# Side-chain replacements in a minibinder against a DUF1330 domain-containing protein

A lone tryptophan, among prolines, alanines and polar side chains, distinguished the mostly helical site on the target, a DUF1330 domain-containing protein. A 91-residue minibinder was varied against this site, each design being compared with the best so far, the parent. All structures and binding outcomes described here were computed, not measured.

Target sequence: MSATPPAGPAAAAAYVIGHIVIKDPDTWLAYRNQVPATLVPWQGEILVRGRRAVELAGHSPFTDTVVIRFPDTAAVEGWYRSPAYQALIPLRERAAEVVLVGYAM

Starting binder sequence: HLSKEERKRILKRIMLKLALKLFKEAKESGDPEALEEANLKLAKEAPKLSGSKEEFSEVMVVVQKFMNDLDENYEKGNLEEIYEKYMKENQ

Modelled complex:
Amino acid sequence: MSATPPAGPAAAAAYVIGHIVIKDPDTWLAYRNQVPATLVPWQGEILVRGRRAVELAGHSPFTDTVVIRFPDTAAVEGWYRSPAYQALIPLRERAAEVVLVGYAM
Amino acid sequence: HLSKEERKRILKRIMLKLALKLFKEAKESGDPEALEEANLKLAKEAPKLSGSKEEFSEVMVVVQKFMNDLDENYEKGNLEEIYEKYMKENQ
């Protein structure tokens, strides 16, 4: 067995996946408009902002999702704990029910 | 010789002035995505002026509050009053 495996993807990344039920659309827009700015020092990149279109297996109470890529889990934790993001949490809680989970790749 | 606190107040005032300008431009555009772009632009400008990640974060918290207050009160037409309040608080 001498074949060189194909080059893997870039260095390990981390992802935050958010599951969202919007309570107040106008407040949600105000929150959403501010999130990308908080990602800048942490190299976060929003890859997906999606609305539930179809359930393929099981039921989800969440109507919306977000996927954010980070360089690693340290960046995820740094971003989440940052004063800039933490200051948005009261607005987020008024706007929606949110579950945020970070994933290492 | 400026203290850390004096430097932060100056940076906040600079960023508040830019924020007001960008907010007005965003609202005048009529584009629902324009405020997000304005906030992102502010976040890209602040590191150019900041001496540390801590300083950047403190400045951006104030700028975020200001942008939110402007957005919540836009239809009242009192943006300059809000701006002057923030400028006084950071003298």
């Amino acid at each position: 067995m001498s074949a060189t495996p194909p080059a893997g993807p870039a260095a390990a990344a981390a992802y935050v996946i958010g599951h969202i039920v919007i309570k107040d659309p106008d407040t949600w827009l105000a929150y959403r408009n501010q999130v990308p700015a908080t990602l800048v020092p942490w190299q976060g990149e929003i890859l997906v902002r999606g609305r539930r279109a179809v359930e393929l297996a099981g039921h989800s109470p969440f109507t919306d999702t977000v996927v954010i890529r980070f360089p690693d889990t340290a960046a995820v934790e740094g971003w989440y704990r940052s004063p800039a993001y933490q200051a948005l949490i009261p607005l987020r809680e008024r706007a929606a029910e949110v579950v945020l989970v970070g994933y290492a790749m | 010789h400026l203290s850390k606190e004096e430097r932060k107040r100056i940076l906040k005032r600079i960023m508040l002035k830019l924020a007001l300008k960008l907010f007005k431009e965003a609202k005048e555009s009529g584009d629902p995505e324009a405020l997000e772009e304005a906030n992102l632009k502010l976040a890209k400008e602040a590191p150019k002026l900041s001496g540390s990640k801590e300083e950047f974060s403190e400045v951006m918290v104030v700028v975020q509050k200001f942008m939110n207050d402007l957005d919540e009160n836009y239809e009242k037409g009192n943006l300059e009053e809000i701006y002057e309040k923030y400028m006084k608080e950071n003298q």

In the starting model, binder helix 2 lay along target N33, P36, A37 and V40 and formed salt bridges with target R32 and R49. Helix 3 reached target P41, W42, P83, A84 and R94. All replacements were made in the binder.

## A43L

Predicted affinity fell sharply with A43L. The helix 2 alanine had nestled against target A37 and V40, and with leucine the binder could not be reliably placed. The larger side chain probably lacked room.

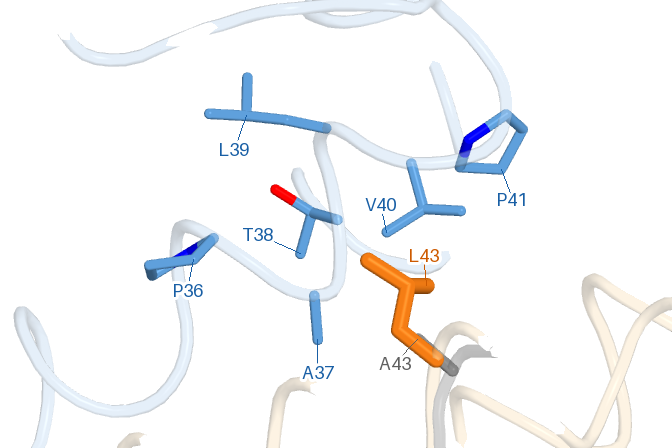
A43L laid onto the parent's pose near target A37 and V40, with the old side chain gray, the new one orange and target residues blue. In every panel, a dashed line is a polar contact in that particular model; the discussion ignores those that don't recur across predictions.

## S57E

S57E made the binder far more likely to bind, by the model. In helix 3, glutamate kept serine's contact with target P83 and added a hydrogen bond to the backbone of target A84, which serine was probably too short to reach. This design became the parent.

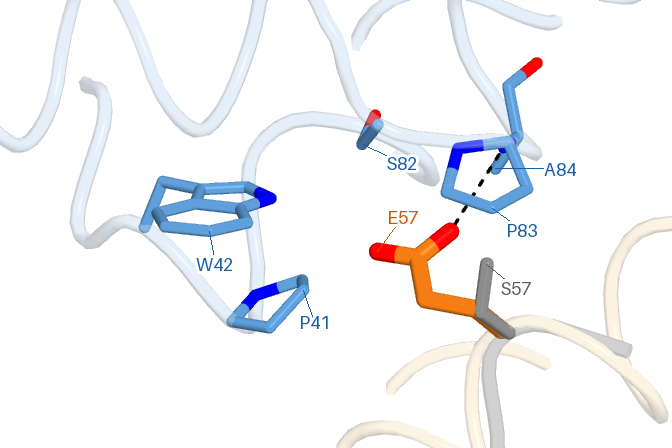
S57E beside target S82, P83 and A84.

## Y74F

Y74F left predicted affinity about the same and was not kept. Neither ring made steady contact with the target from this helix 3 position, so the hydroxyl appeared dispensable.

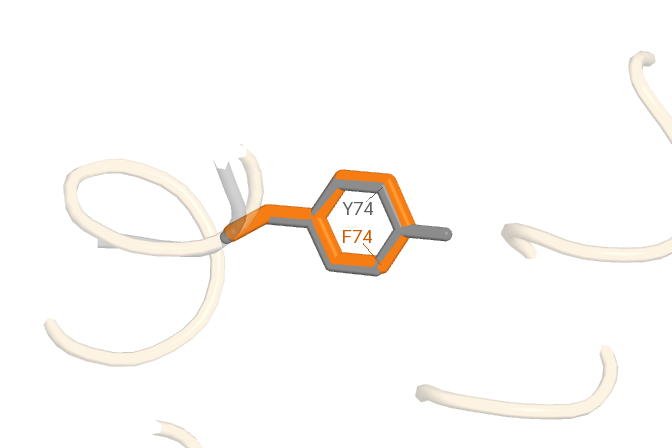
Y74F, with no target residue close enough to draw.

## K53G, E57T and Q64V

Together, K53G, E57T and Q64V caused a large fall in predicted affinity, and no dependable complex emerged. In the parent's helix 3, K53 had rested on target W42, while E57 and Q64 hydrogen-bonded to the backbone of target A84. Valine cannot form such a side-chain bond, threonine is short and glycine tends to weaken helices, so any of the three could have contributed.

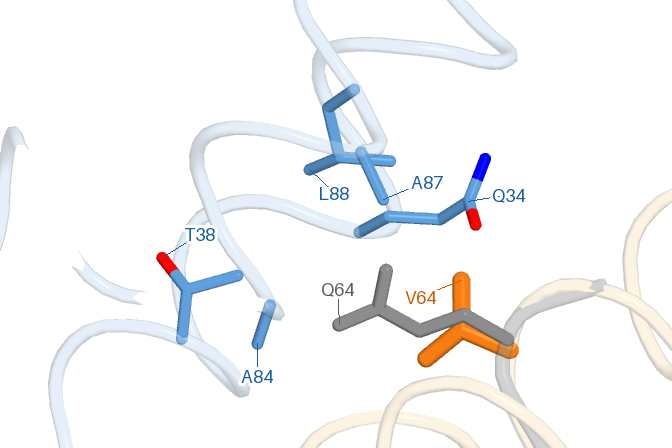
Q64V laid onto the parent's pose near target T38, A84 and L88.

## A43V, K53L and F56V

The design carrying A43V, K53L and F56V was far less likely to bind, by the model, and its placement was uncertain. Binder A43 had met target A37 and V40, while binder K53 and F56 had met target W42 and P41, respectively. Crowding at position 43 or loss of the ring at 56 was plausible, but the effects were not separated.

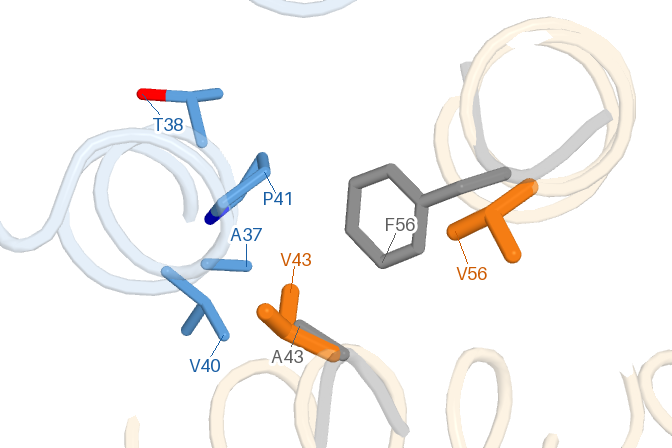
A43V and F56V laid onto the parent's pose near target A37, V40 and P41.

## E57F

With E57F, predicted affinity fell. Phenylalanine spread across target P41, W42, S82 and P83, but the hydrogen bond to target A84 disappeared, as did the contact between binder K53 and target W42. The broader nonpolar contact apparently did not repay those losses.

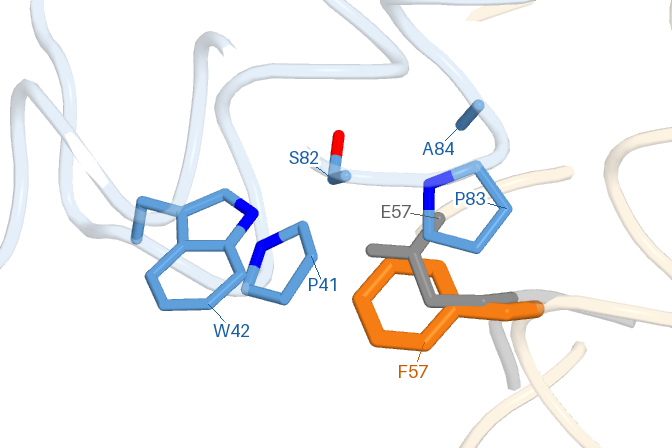
E57F among target P41, W42, S82 and P83.

## E84K

The binder was about as likely to bind after E84K, by the model, and the parent was retained. This charge reversal lay in helix 4, where neither side chain consistently engaged the target.

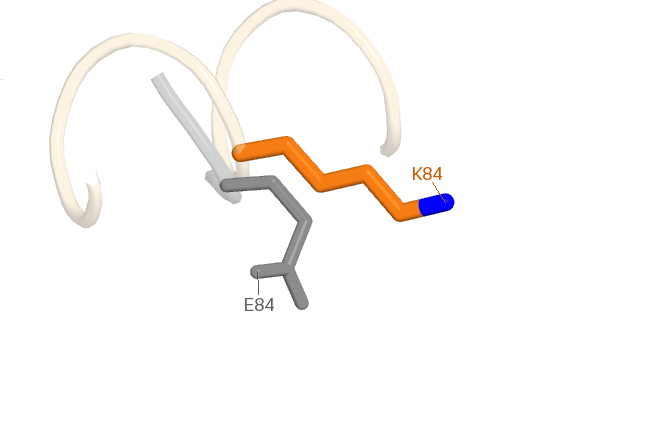
Binder E84K, with no target residue in drawing range.

## L35Y, N39Y and Q64N

Combining L35Y, N39Y and Q64N lowered predicted affinity greatly and left the binding geometry unresolved. In helix 2, binder L35 had grazed target N33, and binder N39 had hydrogen-bonded to that residue's backbone. Two tyrosines may have crowded this region, or the shorter amide at position 64 may have fallen short of the target A84 backbone.

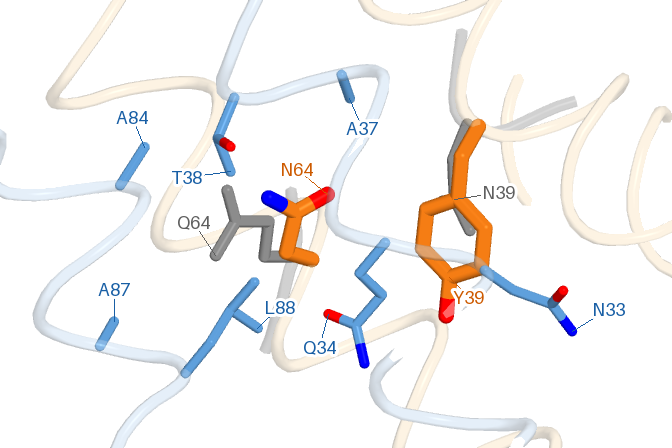
N39Y and Q64N near target N33, Q34 and A84.

## E57R, V61E and E72D

E57R, V61E and E72D gave a design much less likely to bind, by the model, with no trustworthy placement. Binder E57 and V61 had both contacted target P83, whereas binder E72 had only brushed target R94. Arginine removed the acceptor that had bonded to the target A84 backbone, and V61E put charge at a nonpolar contact; either could explain the fall.

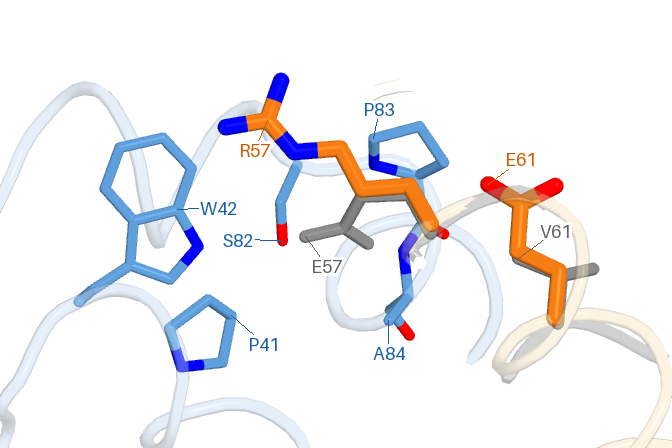
E57R and V61E laid onto the parent's pose near target P83 and A84.

## A43K, K53R and E57K

Predicted affinity fell steeply with A43K, K53R and E57K, and the complex could not be modelled with confidence. The original residues had contacted target A37 and V40, W42, and P83 and A84, respectively. Lysine probably suited neither the close nonpolar contact at position 43 nor the acceptor role at 57, although individual effects remained unknown.

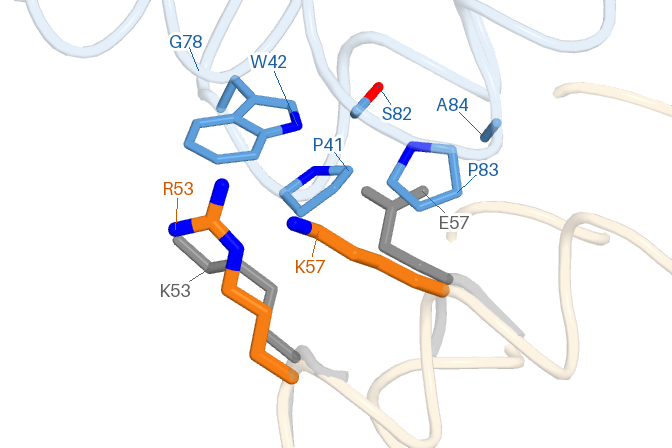
E57K and K53R laid onto the parent's pose near target W42, P83 and A84.

## L11I, N39F and M60F

Predicted affinity rose with L11I, N39F and M60F, and all three were carried forward. Binder position 39 exchanged its hydrogen bond to the target N33 backbone for packing against target Q34. Binder F60 reached target A37, where methionine had made no steady contact, while position 11 in helix 1 stayed out of the interface.

Elsewhere, target N33 gained a hydrogen bond from the backbone of binder P32 and a contact with binder L35, and binder N68 hydrogen-bonded to target Q34. The two rings may have improved the fit of both helices, but no replacement could be credited alone.

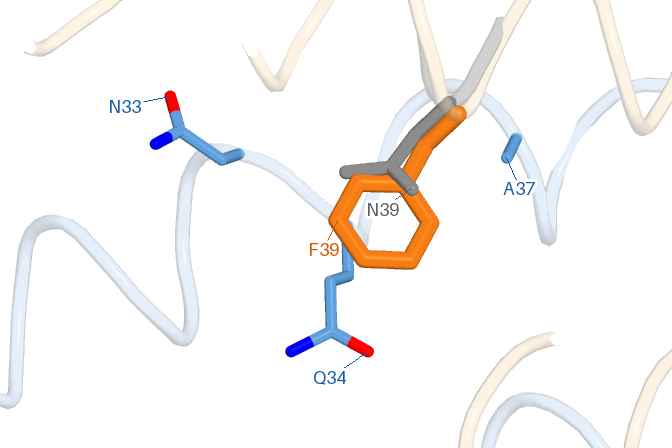
N39F beside target N33, Q34 and A37.

## E57S, Q64M and E72K

After E57S, Q64M and E72K, the binder was far less likely to bind, by the model. Binder S57 still met target P83, and binder M64 lay against target T38, A84 and L88, but neither hydrogen-bonded to the A84 backbone. Position 72 had no lasting contact before or after, and binder P32 and L35 lost hold of target N33. The missing hydrogen bonds were a likely cause.

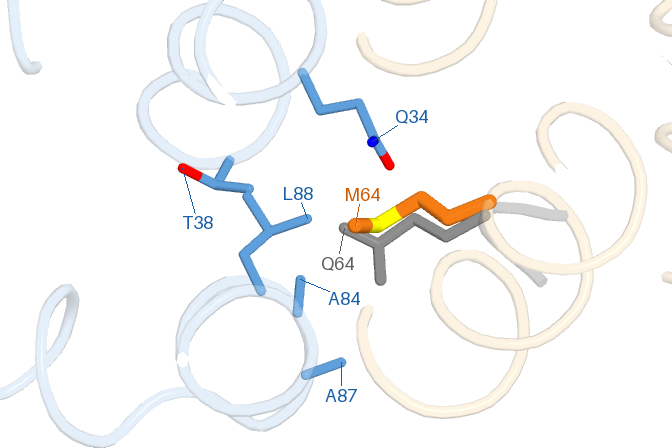
Q64M near target T38, A84 and L88.

## H1N

H1N made no appreciable difference to predicted affinity and was set aside. Neither residue at this terminal loop position had a steady target partner.

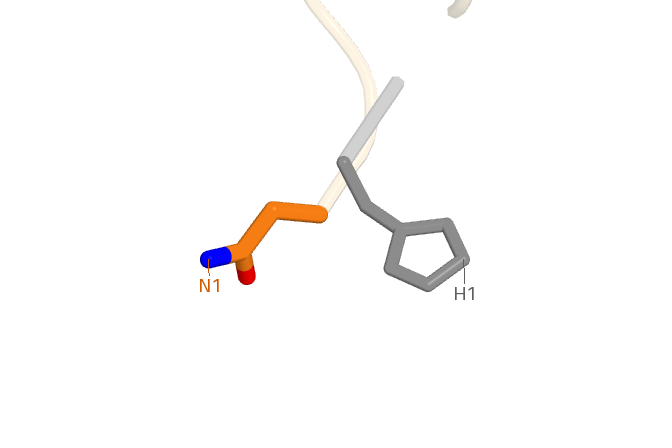
H1N, with no target residue near enough to show.

## I14E, F39W and V63I

A large fall in predicted affinity followed I14E, F39W and V63I. Tryptophan kept the contact with target Q34 and added target N33, which binder L35 no longer touched. Positions 14 and 63 made no steady target contact in either form. The larger ring may have fitted poorly, or glutamate in helix 1 may have disturbed the binder's fold; the contacts did not settle this.

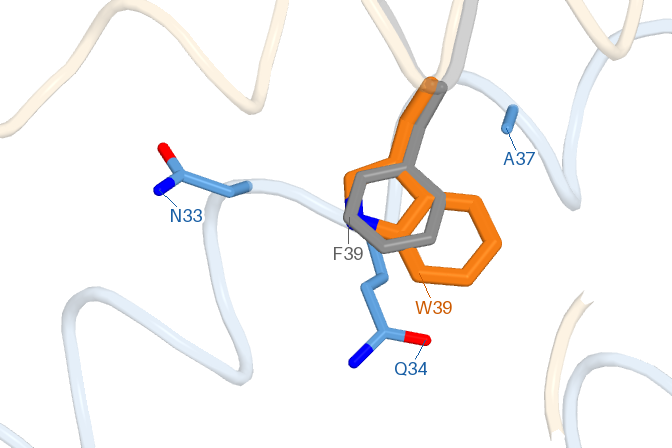
F39W beside target N33, Q34 and A37.

## A43G

Predicted affinity held roughly level with A43G, which was not adopted. Glycine only skimmed target A37 and V40, and binder P32 and L35 lost their contacts with target N33. Set beside A43L, this suggested that the position tolerated lost bulk better than added bulk.

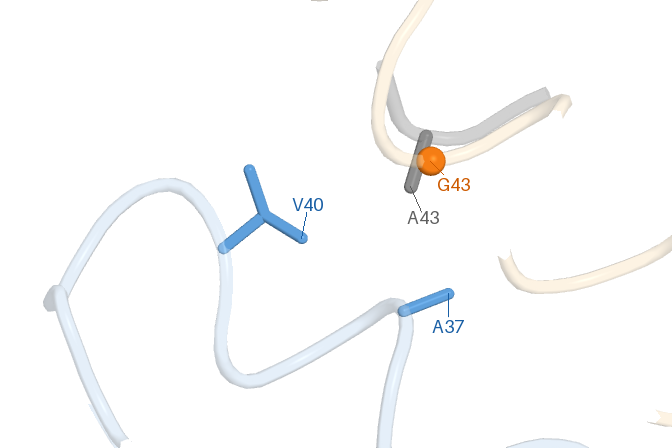
A43G opposite target A37 and V40.

## F56R

By the model, F56R left the binder much less likely to bind. The helix 3 phenylalanine had lain against target P41, whereas arginine found no stable partner. Binder F60 gained a contact with target A84, but binder E57 lost its hydrogen bond there, and binder L35 and K53 lost contact with target N33 and P41, respectively. Aromatic rings pack well against proline, and this pairing probably helped position neighbouring residues.

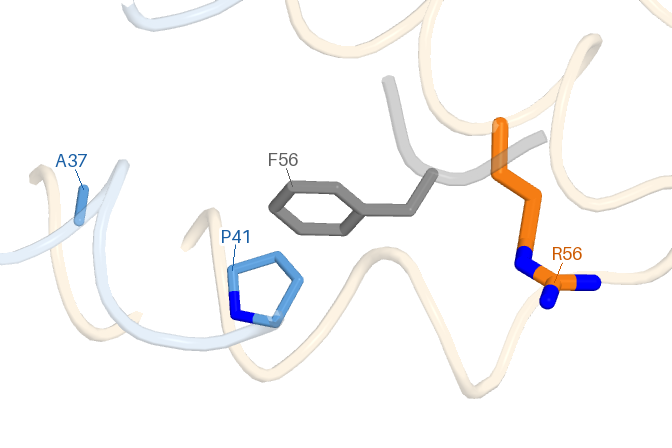
F56R near target A37 and P41.

## S50T

S50T raised predicted affinity and was kept. Neither serine nor threonine in this loop steadily touched the target, and binder L35 lost its contact with target N33, so the contacts did not explain the gain.

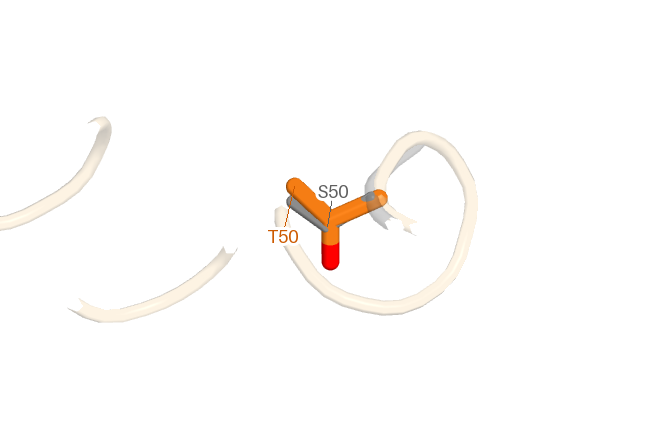
S50T, with no target residue close enough to draw.

## Resulting sequence and interface

The best design carried L11I, N39F, S50T, S57E and M60F. It had a confidently predicted interface and was far more likely to bind than the starting design, by the model.

Final binder sequence: HLSKEERKRIIKRIMLKLALKLFKEAKESGDPEALEEAFLKLAKEAPKLTGSKEEFEEVFVVVQKFMNDLDENYEKGNLEEIYEKYMKENQ

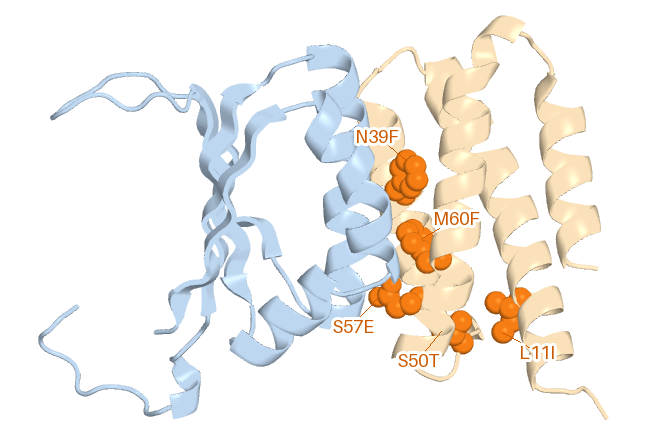
The whole final complex, with the target pale blue, the binder pale orange and side chains differing from the start as orange spheres.

The predictions favored hydrogen bonds to the target A84 backbone from binder E57 and Q64, with direct evidence for E57, since Q64 was replaced only in combinations. They also favored phenylalanine at binder position 56 against target P41, and a small residue at 43 facing target A37 and V40. Binder F39 and F60, against target Q34 and A37, were favored as a group with binder I11, and threonine was preferred at loop position 50. Binder K53 lay against target P41 and W42, while binder E33 and E36, never varied, formed salt bridges with target R32 and R49.

The predictions argued against added bulk at binder position 43, arginine at 56, and trading the hydrogen bonds to target A84 for wider nonpolar contact.